# Editing a minibinder against an Acinetobacter glycosyltransferase

A tyrosine projects from a helix of the target, a family 8 glycosyltransferase from Acinetobacter baumannii, near a run of aliphatic side chains and a strand with an exposed backbone. A 66-residue minibinder meets this surface with both helix and sheet. Every structure and outcome here is computed, and none comes from an experiment.

Target sequence, possibly a single domain: MQVNGHFTTAIYYRLSIASILKDKLENFWYLDADILCVDSIKGMLSININNYVLAAVQDKCMKPDYIKSIGLNSNNKYFNSGVLFINVKAWNDFQVFEKFNQLISKRDYKFPDQDVLNILLENKVNFIDEKFNFFTQEKIHPVLIHFVSSPKPWSVAASHSAKYLEYYYQSPWKDQPLDAPKNSKEAKKYAKILWRQSKYLDSIKWYLIYLNKKMKK

Starting binder: MSEEELLEIAREVLRRLDRIHDELEGPETRDARRRVGLMPGRLEDDDNLVIVPVPYGFVIVPLPAS

Predicted starting complex, target first:
Amino acid sequence: MQVNGHFTTAIYYRLSIASILKDKLENFWYLDADILCVDSIKGMLSININNYVLAAVQDKCMKPDYIKSIGLNSNNKYFNSGVLFINVKAWNDFQVFEKFNQLISKRDYKFPDQDVLNILLENKVNFIDEKFNFFTQEKIHPVLIHFVSSPKPWSVAASHSAKYLEYYYQSPWKDQPLDAPKNSKEAKKYAKILWRQSKYLDSIKWYLIYLNKKMKK
Amino acid sequence: MSEEELLEIAREVLRRLDRIHDELEGPETRDARRRVGLMPGRLEDDDNLVIVPVPYGFVIVPLPAS
Repeated sequence: MQVNGHFTTAIYYRLSIASILKDKLENFWYLDADILCVDSIKGMLSININNYVLAAVQDKCMKPDYIKSIGLNSNNKYFNSGVLFINVKAWNDFQVFEKFNQLISKRDYKFPDQDVLNILLENKVNFIDEKFNFFTQEKIHPVLIHFVSSPKPWSVAASHSAKYLEYYYQSPWKDQPLDAPKNSKEAKKYAKILWRQSKYLDSIKWYLIYLNKKMKK
Repeated sequence: MSEEELLEIAREVLRRLDRIHDELEGPETRDARRRVGLMPGRLEDDDNLVIVPVPYGFVIVPLPAS
């Protein structure tokens, strides 16, 4: 078992769930932690995956040249792995976890878990409506908003935290503080946010923290 | 499958993932990681599913038709 930091751990959890559920459930959804549900999921519950290993939303940001570069046909759709509806039997019959471990060790991938899953599951994916994993700027009515960029919405440094904060302050975690800036880049972003809020002394404090962290690099 | 049976499956998933987490990261970080990623929004509005918070994400299990 290869474990290396936070990213590798998240891959392992995602891949292990279908093995744990073997012979116990037919299907389940996996959602990344940086997703917010803003509308009814009834349309998600009726998706048919009998002839597929999983259902997922296309990542339209993945261009044909990149798709070709990882060994797929440039016209293939490439799915985002942040929202997955998994056919437990098909996943285990195809031995996705074992094949993933074999393939991931063969080369460096730019998006390791997502690239390898797209390679392994070529022609085995039911591509579903983007409203179920929404991270573009298209004008649609999303069901699941996926905050794919850093800083994440639970950081004070996030530029789009207003909508996330609405849900956060209605949640069981409403009394927990948002995460402080964790590096110089986030400190600079937070200083700019504080300046726009007219919190000038706090803004200057965080700008000085940014400079100090930047100089020590 | 009854709701009670589904909840027991969800608890088993959580126990197995917690065991894996403790082996990889140590038990002291378990609750912090589970808390940080848990903003499901409106998922809790649907009575036909079970939501299992896990490290770095959520597992959603639809309740079976009667």

All edits are in the binder. Each mutant is built on, and compared with, the baseline: the best design up to that point.

## L17Q

Leu17, in the binder's first helix, rests against the target's Tyr13, Ile17 and Ile20. What does glutamine do here?

Computed binding stays about level, and the edit is not kept. Gln17 loses both isoleucines but still touches Tyr13 and hydrogen-bonds to its backbone, which may offset the lost packing.

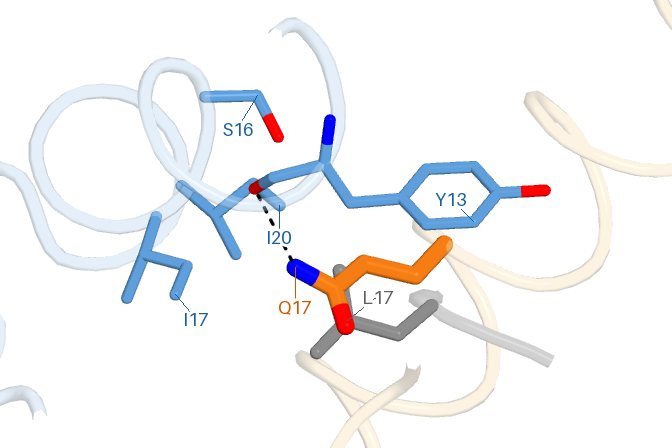
L17Q beside target Tyr13, Ile17 and Ile20, with the old side chain gray, the new one orange and target residues blue. Throughout, dashed lines are the polar contacts of just the one model drawn; some don't hold up in repeat predictions, and the text doesn't count them.

## R33N/P55R

Arg33, in the binder's second helix, hydrogen-bonds to target His6, while Pro55, in its second strand, touches Tyr13. How do asparagine and arginine compare?

The pair makes little predicted difference and is dropped. Asn33 has no lasting contact, whereas Arg55 touches Tyr13 and adds a hydrogen bond through backbone. Binder His21 loses its own bond to that tyrosine, so gains and losses may cancel.

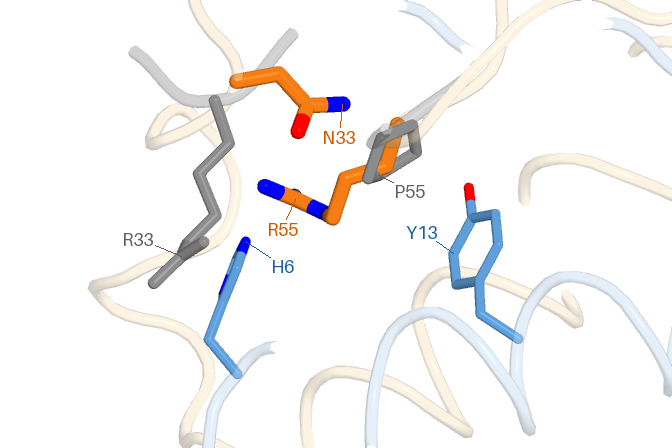
R33N and P55R with target His6 and Tyr13.

## R35K/R42V/F58L

The binder's loop residue Arg35 touches target Trp173 and Gln176. Its first-strand Arg42 pairs with the backbone of Cys37 and forms a salt bridge to Asp39, and its loop residue Phe58 pairs with the backbone of Leu31. What if all three change?

Predicted binding is essentially unchanged, so the baseline stands. Lys35 finds a salt bridge to target Asp179, Val42 trades polar bonds for packing against Cys37 and Ile41, and Leu58 keeps the backbone bond. One salt bridge may substitute for the other.

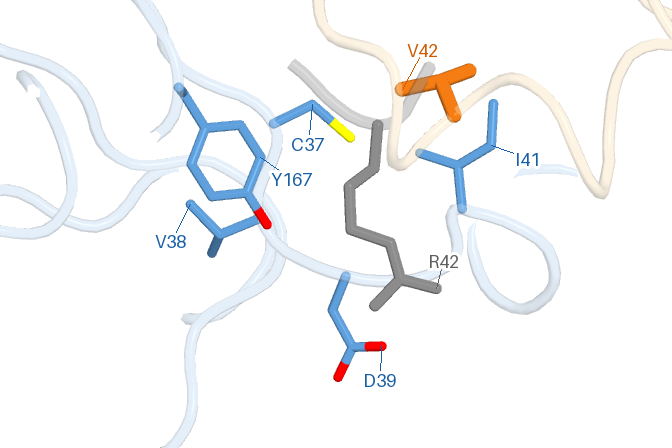
R42V with target Cys37, Asp39 and Ile41.

## E25Y/F58V

Glu25, in the binder's first helix, hydrogen-bonds to target Thr9, and Phe58 holds the backbone of Leu31. What follows from tyrosine and valine?

The mutant is computed to bind about as well and is set aside. Both interactions survive, plausibly because tyrosine's hydroxyl can also hydrogen-bond and valine offers the same backbone groups.

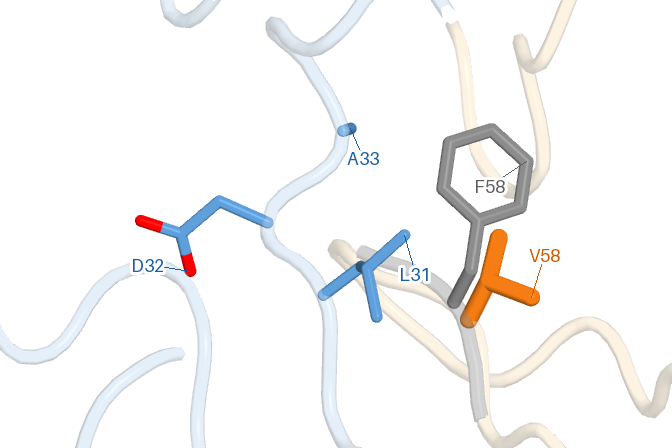
F58V with target Leu31, Asp32 and Ala33.

## V13F

Val13, in the binder's first helix, sits against target Leu21. How does an aromatic ring fare?

Computed binding hardly moves, and valine stays. Phe13 meets target Ile20 instead, while binder Met1 and Ile9 lose Leu25. The extra bulk seems to redistribute packing without improving it.

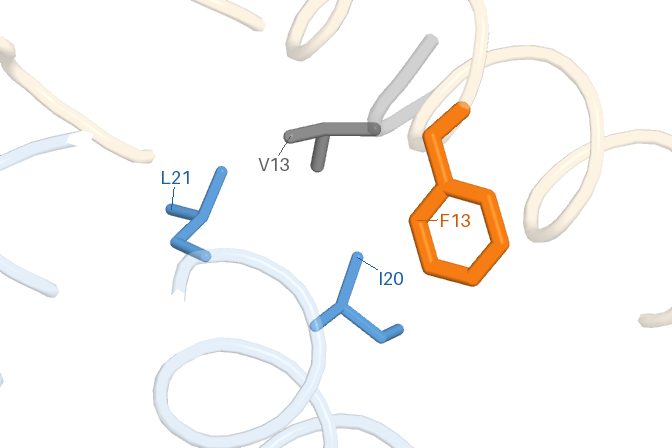
V13F with target Ile20 and Leu21.

## R16E

Arg16, in the same binder helix, lies against target Ile20. What does reversing its charge do?

The mutant is a better predicted binder and becomes the baseline. Glu16 still touches Ile20, and binder Glu12, a turn away, gains a salt bridge to target Lys24. Removing a positive charge near that lysine probably helps the pair form.

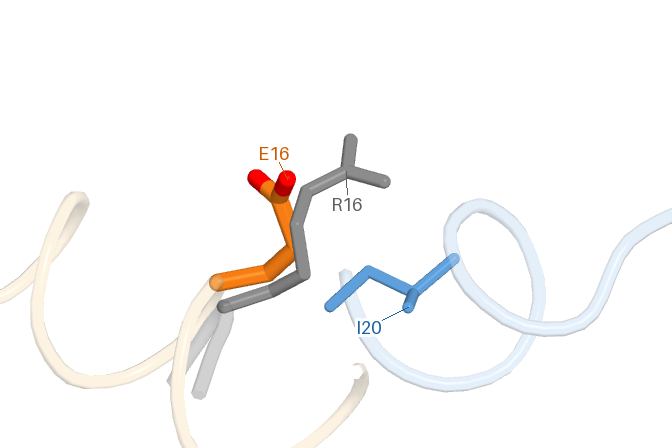
R16E with target Ile20.

## V36Y/Y56H

The binder's loop residue Val36 touches target Trp173. Its second-strand Tyr56 contacts Ala10 and Tyr13, with backbone bonds to Tyr30 and Ala33. What happens with tyrosine and histidine?

Computed binding goes down, and neither edit is kept. His56 preserves those contacts, while Tyr36 moves to Ala33. The smaller, more polar histidine may pack less well, or the bulkier loop may fit poorly; the two cannot be separated.

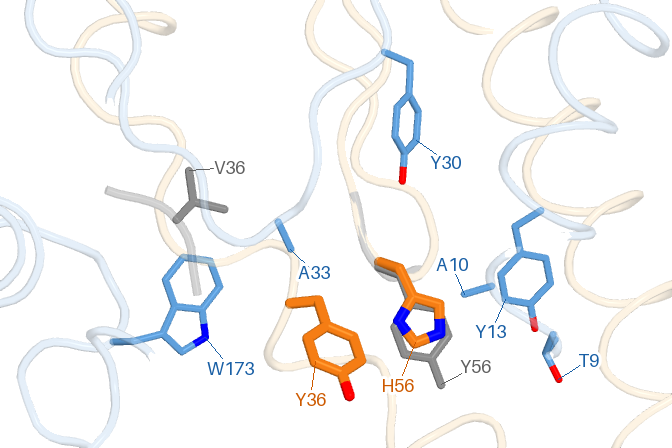
V36Y and Y56H with target Ala10, Tyr13, Tyr30, Ala33 and Trp173.

## L38M

Leu38, in a binder loop, only grazes target Leu36 and Cys37. What comes of a longer, flexible methionine?

The edit is computed to be unfavorable and is discarded. Met38 reaches target Tyr164 and Tyr168, normally suitable partners for methionine, so the contacts do not explain the decline.

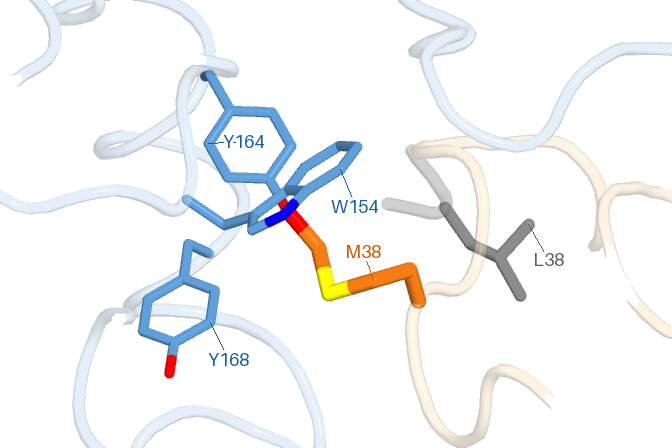
L38M with target Trp154, Tyr164 and Tyr168, the old binder overlaid on the new pose.

## P62I

Pro62, in the binder's third strand, touches target Leu45. Does isoleucine change matters?

Predicted binding is much the same, and the baseline holds. Ile62 keeps Leu45 and adds Trp29. Isoleucine generally suits strands, but here the added packing brings no clear benefit.

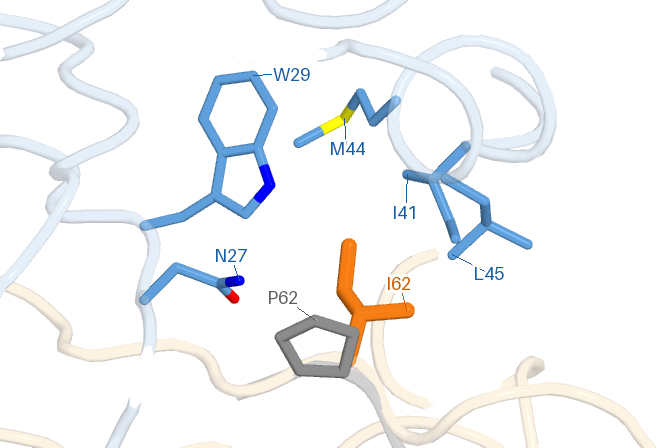
P62I with target Trp29 and Leu45.

## F58D/P62I/S66Q

Binder Phe58 bonds to the backbone of target Leu31 and touches Ala33, Pro62 touches Leu45, and the terminal Ser66 has no lasting partner. How does this triple mutant fare?

Computed binding goes up, and all three edits enter the baseline. Asp58 hydrogen-bonds to target Tyr30 and the backbone of Ala33, despite lying near the like-charged Asp32. Ile62 now touches Leu25, and Gln66 remains free.

The backbone bond to Leu31 passes to binder Val59, suggesting that the strands pair in a new register. P62I alone changed little, so the gain probably needs another of the edits, but none is isolated.

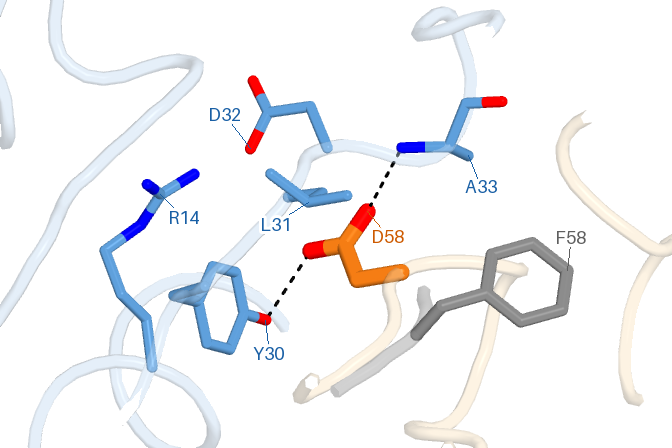
F58D with target Tyr30, Asp32 and Ala33, the old binder overlaid on the new pose.

## P64Y

Pro64, in the binder's third strand, just brushes target Leu45. What does tyrosine do there?

The edit is computed to be roughly neutral and is not adopted. Tyr64 settles against Leu45, but the binder repositions and its Arg42 loses the salt bridge to target Asp39, perhaps canceling the benefit.

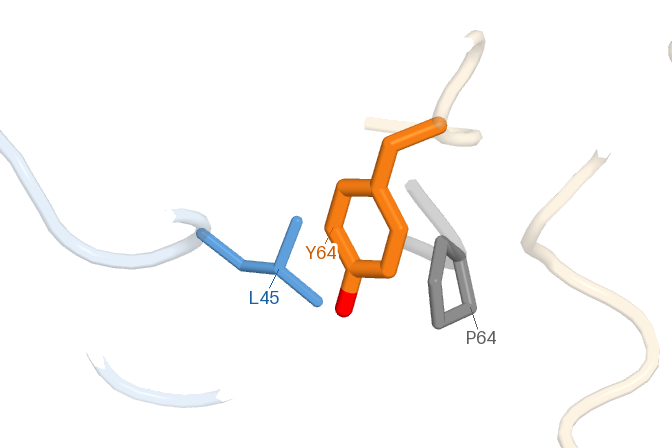
P64Y with target Leu45.

## I51Y/P64Y

Ile51, in the binder's second strand, makes no consistent target contact, and Pro64 still only brushes Leu45. What if both become tyrosine?

This pair is computed to be favorable and forms the new baseline. Tyr64 again meets target Leu45, while Tyr51 merely skims Ile41. Since P64Y alone was neutral, Tyr51 appears to matter, alone or with Tyr64, though its faint contact hardly explains why.

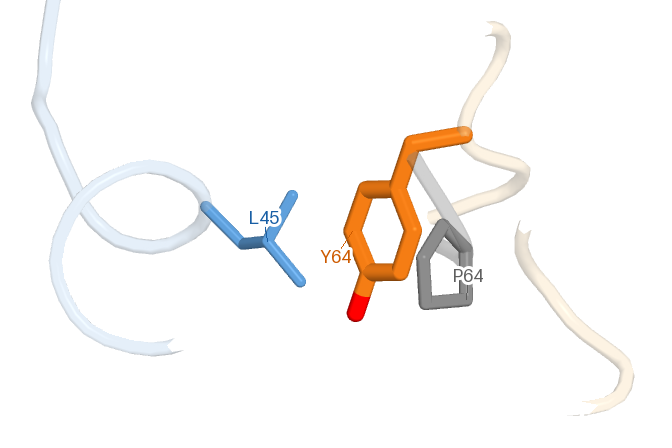
P64Y with target Leu45, the old binder overlaid on the new pose.

## P53I

Pro53, also in the binder's second strand, has no regular partner on the target. What is the effect of isoleucine?

The result is a better predicted binder, and the edit is carried forward. Ile53 makes no lasting contact either, but the binder sits differently: its Ile60 gains target Leu31 and Ala33, its Leu43 gains Ile41, and its Arg42 leaves Cys37. Replacing proline restores a backbone NH, which may regularize the binder's sheet and help indirectly.

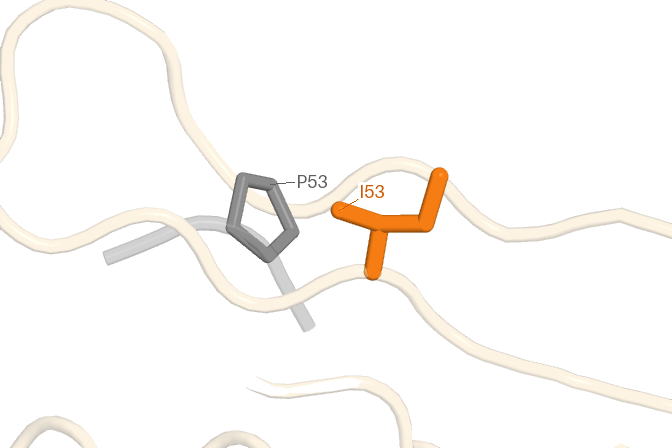
P53I, with the old binder overlaid on the new pose and no target residue near enough to draw.

## L6N/E25R

In the binder's first helix, Leu6 lies against target Leu25, and Glu25 touches and hydrogen-bonds to Thr9. What do asparagine and arginine do?

Computed binding goes down sharply, and the mutant is rejected. Asn6 loses the contact with Leu25. Arg25 bonds to Thr9 and the backbone of Gly5 but no longer packs against Thr9. Lost hydrophobic contact, asparagine's weak helix preference and the charge reversal could all contribute.

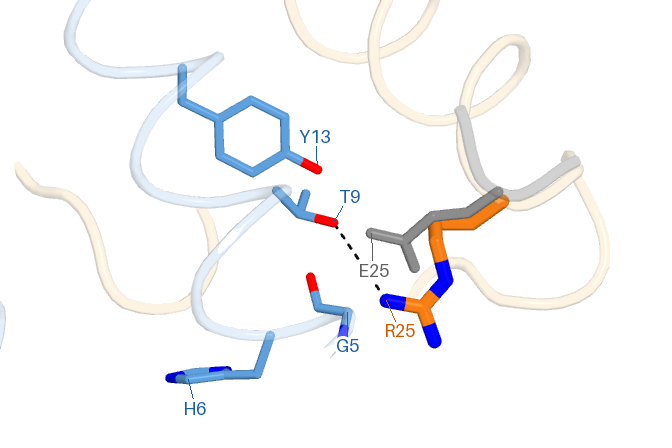
E25R with target Gly5, His6, Thr9 and Tyr13.

## L17V/I60M/Y64F

Binder Leu17 touches target Tyr13 and Ile20. In the binder's third strand, Ile60 pairs with Leu31 and touches Ala33, while Tyr64 contacts Asn27, Leu45 and Phe85. How do three conservative edits add up?

They give a poorer predicted binder and are left behind. Val17 loses Ile20, Met60 keeps the same contacts, and Phe64 trades Asn27 and Phe85 for Trp29 and Ile41. Gln17 also lost Ile20 without a predicted cost, so valine's poor fit to helices or the strand edits may matter more.

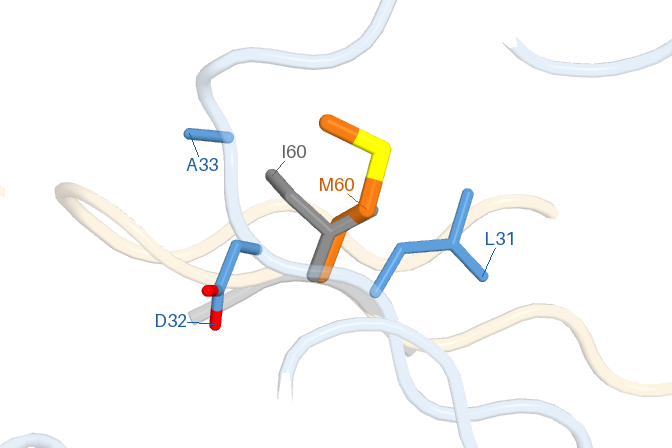
I60M with target Leu31, Asp32 and Ala33.

## R33E/V59I

Binder Arg33 now leans on target Tyr13, and third-strand Val59 touches Tyr13 and Tyr30. What do glutamate and isoleucine bring?

Computed binding remains about the same, so neither is kept. Ile59 adds target Ala10, but Glu33 nearly loses Tyr13 and binder Ile60 stops packing against Leu31, plausibly an even trade.

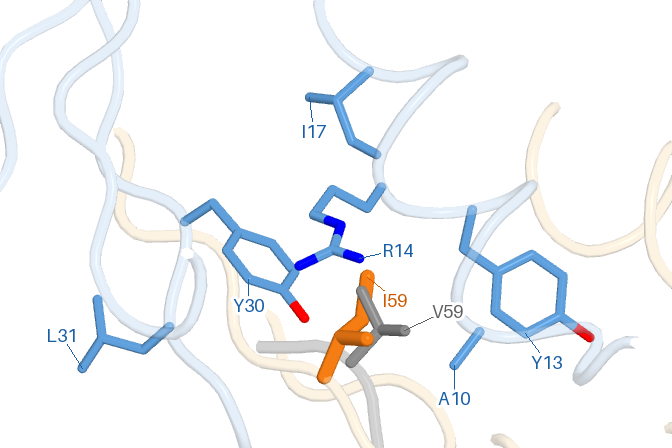
V59I with target Ala10, Tyr13 and Tyr30.

## The resulting design

The best design carries R16E/I51Y/P53I/F58D/P62I/P64Y/S66Q. It is a far better predicted binder than the start, with a confidently modelled interface.

Final binder: MSEEELLEIAREVLRELDRIHDELEGPETRDARRRVGLMPGRLEDDDNLVYVIVPYGDVIVILYAQ

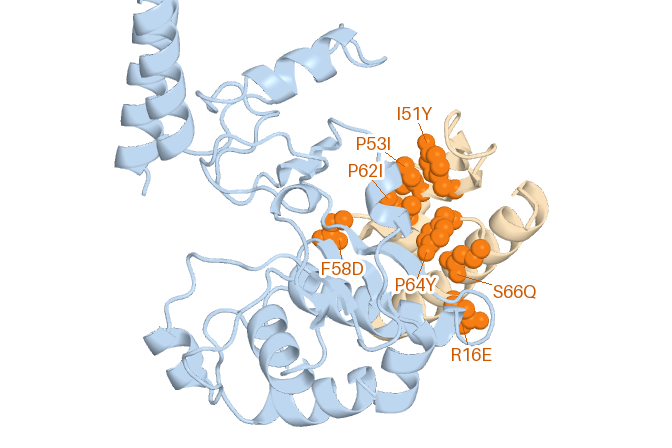
The final complex, with the target pale blue, the binder pale orange and side chains that differ from the start as orange spheres.

## What this target wants

The predictions favor a helix with nonpolar side chains at binder positions 6, 9, 13 and 17, covering target Ile20, Leu21 and Leu25. Target Tyr13 is the hub, surrounded by binder Leu17, Ile20, His21, Arg33, Tyr56 and Val59. At the edges, the modelled interface uses a hydrogen-bonding residue at binder position 25 for target Thr9, and acids at 12 and 16 near target Lys24.

They also favor a hydrophobic strand whose Ile60 and Ile62 pair with the backbone of target Leu31 and Trp29, followed by Tyr64 against target Leu45 and Phe85. Behind it, isoleucine is preferred to proline at binder position 53, and Tyr51 helps in the presence of Tyr64.

The predictions disfavor arginine at binder position 16, methionine at 38, and the combinations V36Y/Y56H, L17V/I60M/Y64F and especially L6N/E25R. Extra contacts alone do not reliably raise computed binding; the favored designs appear to improve charge pairing and the way the binder's sheet meets the target.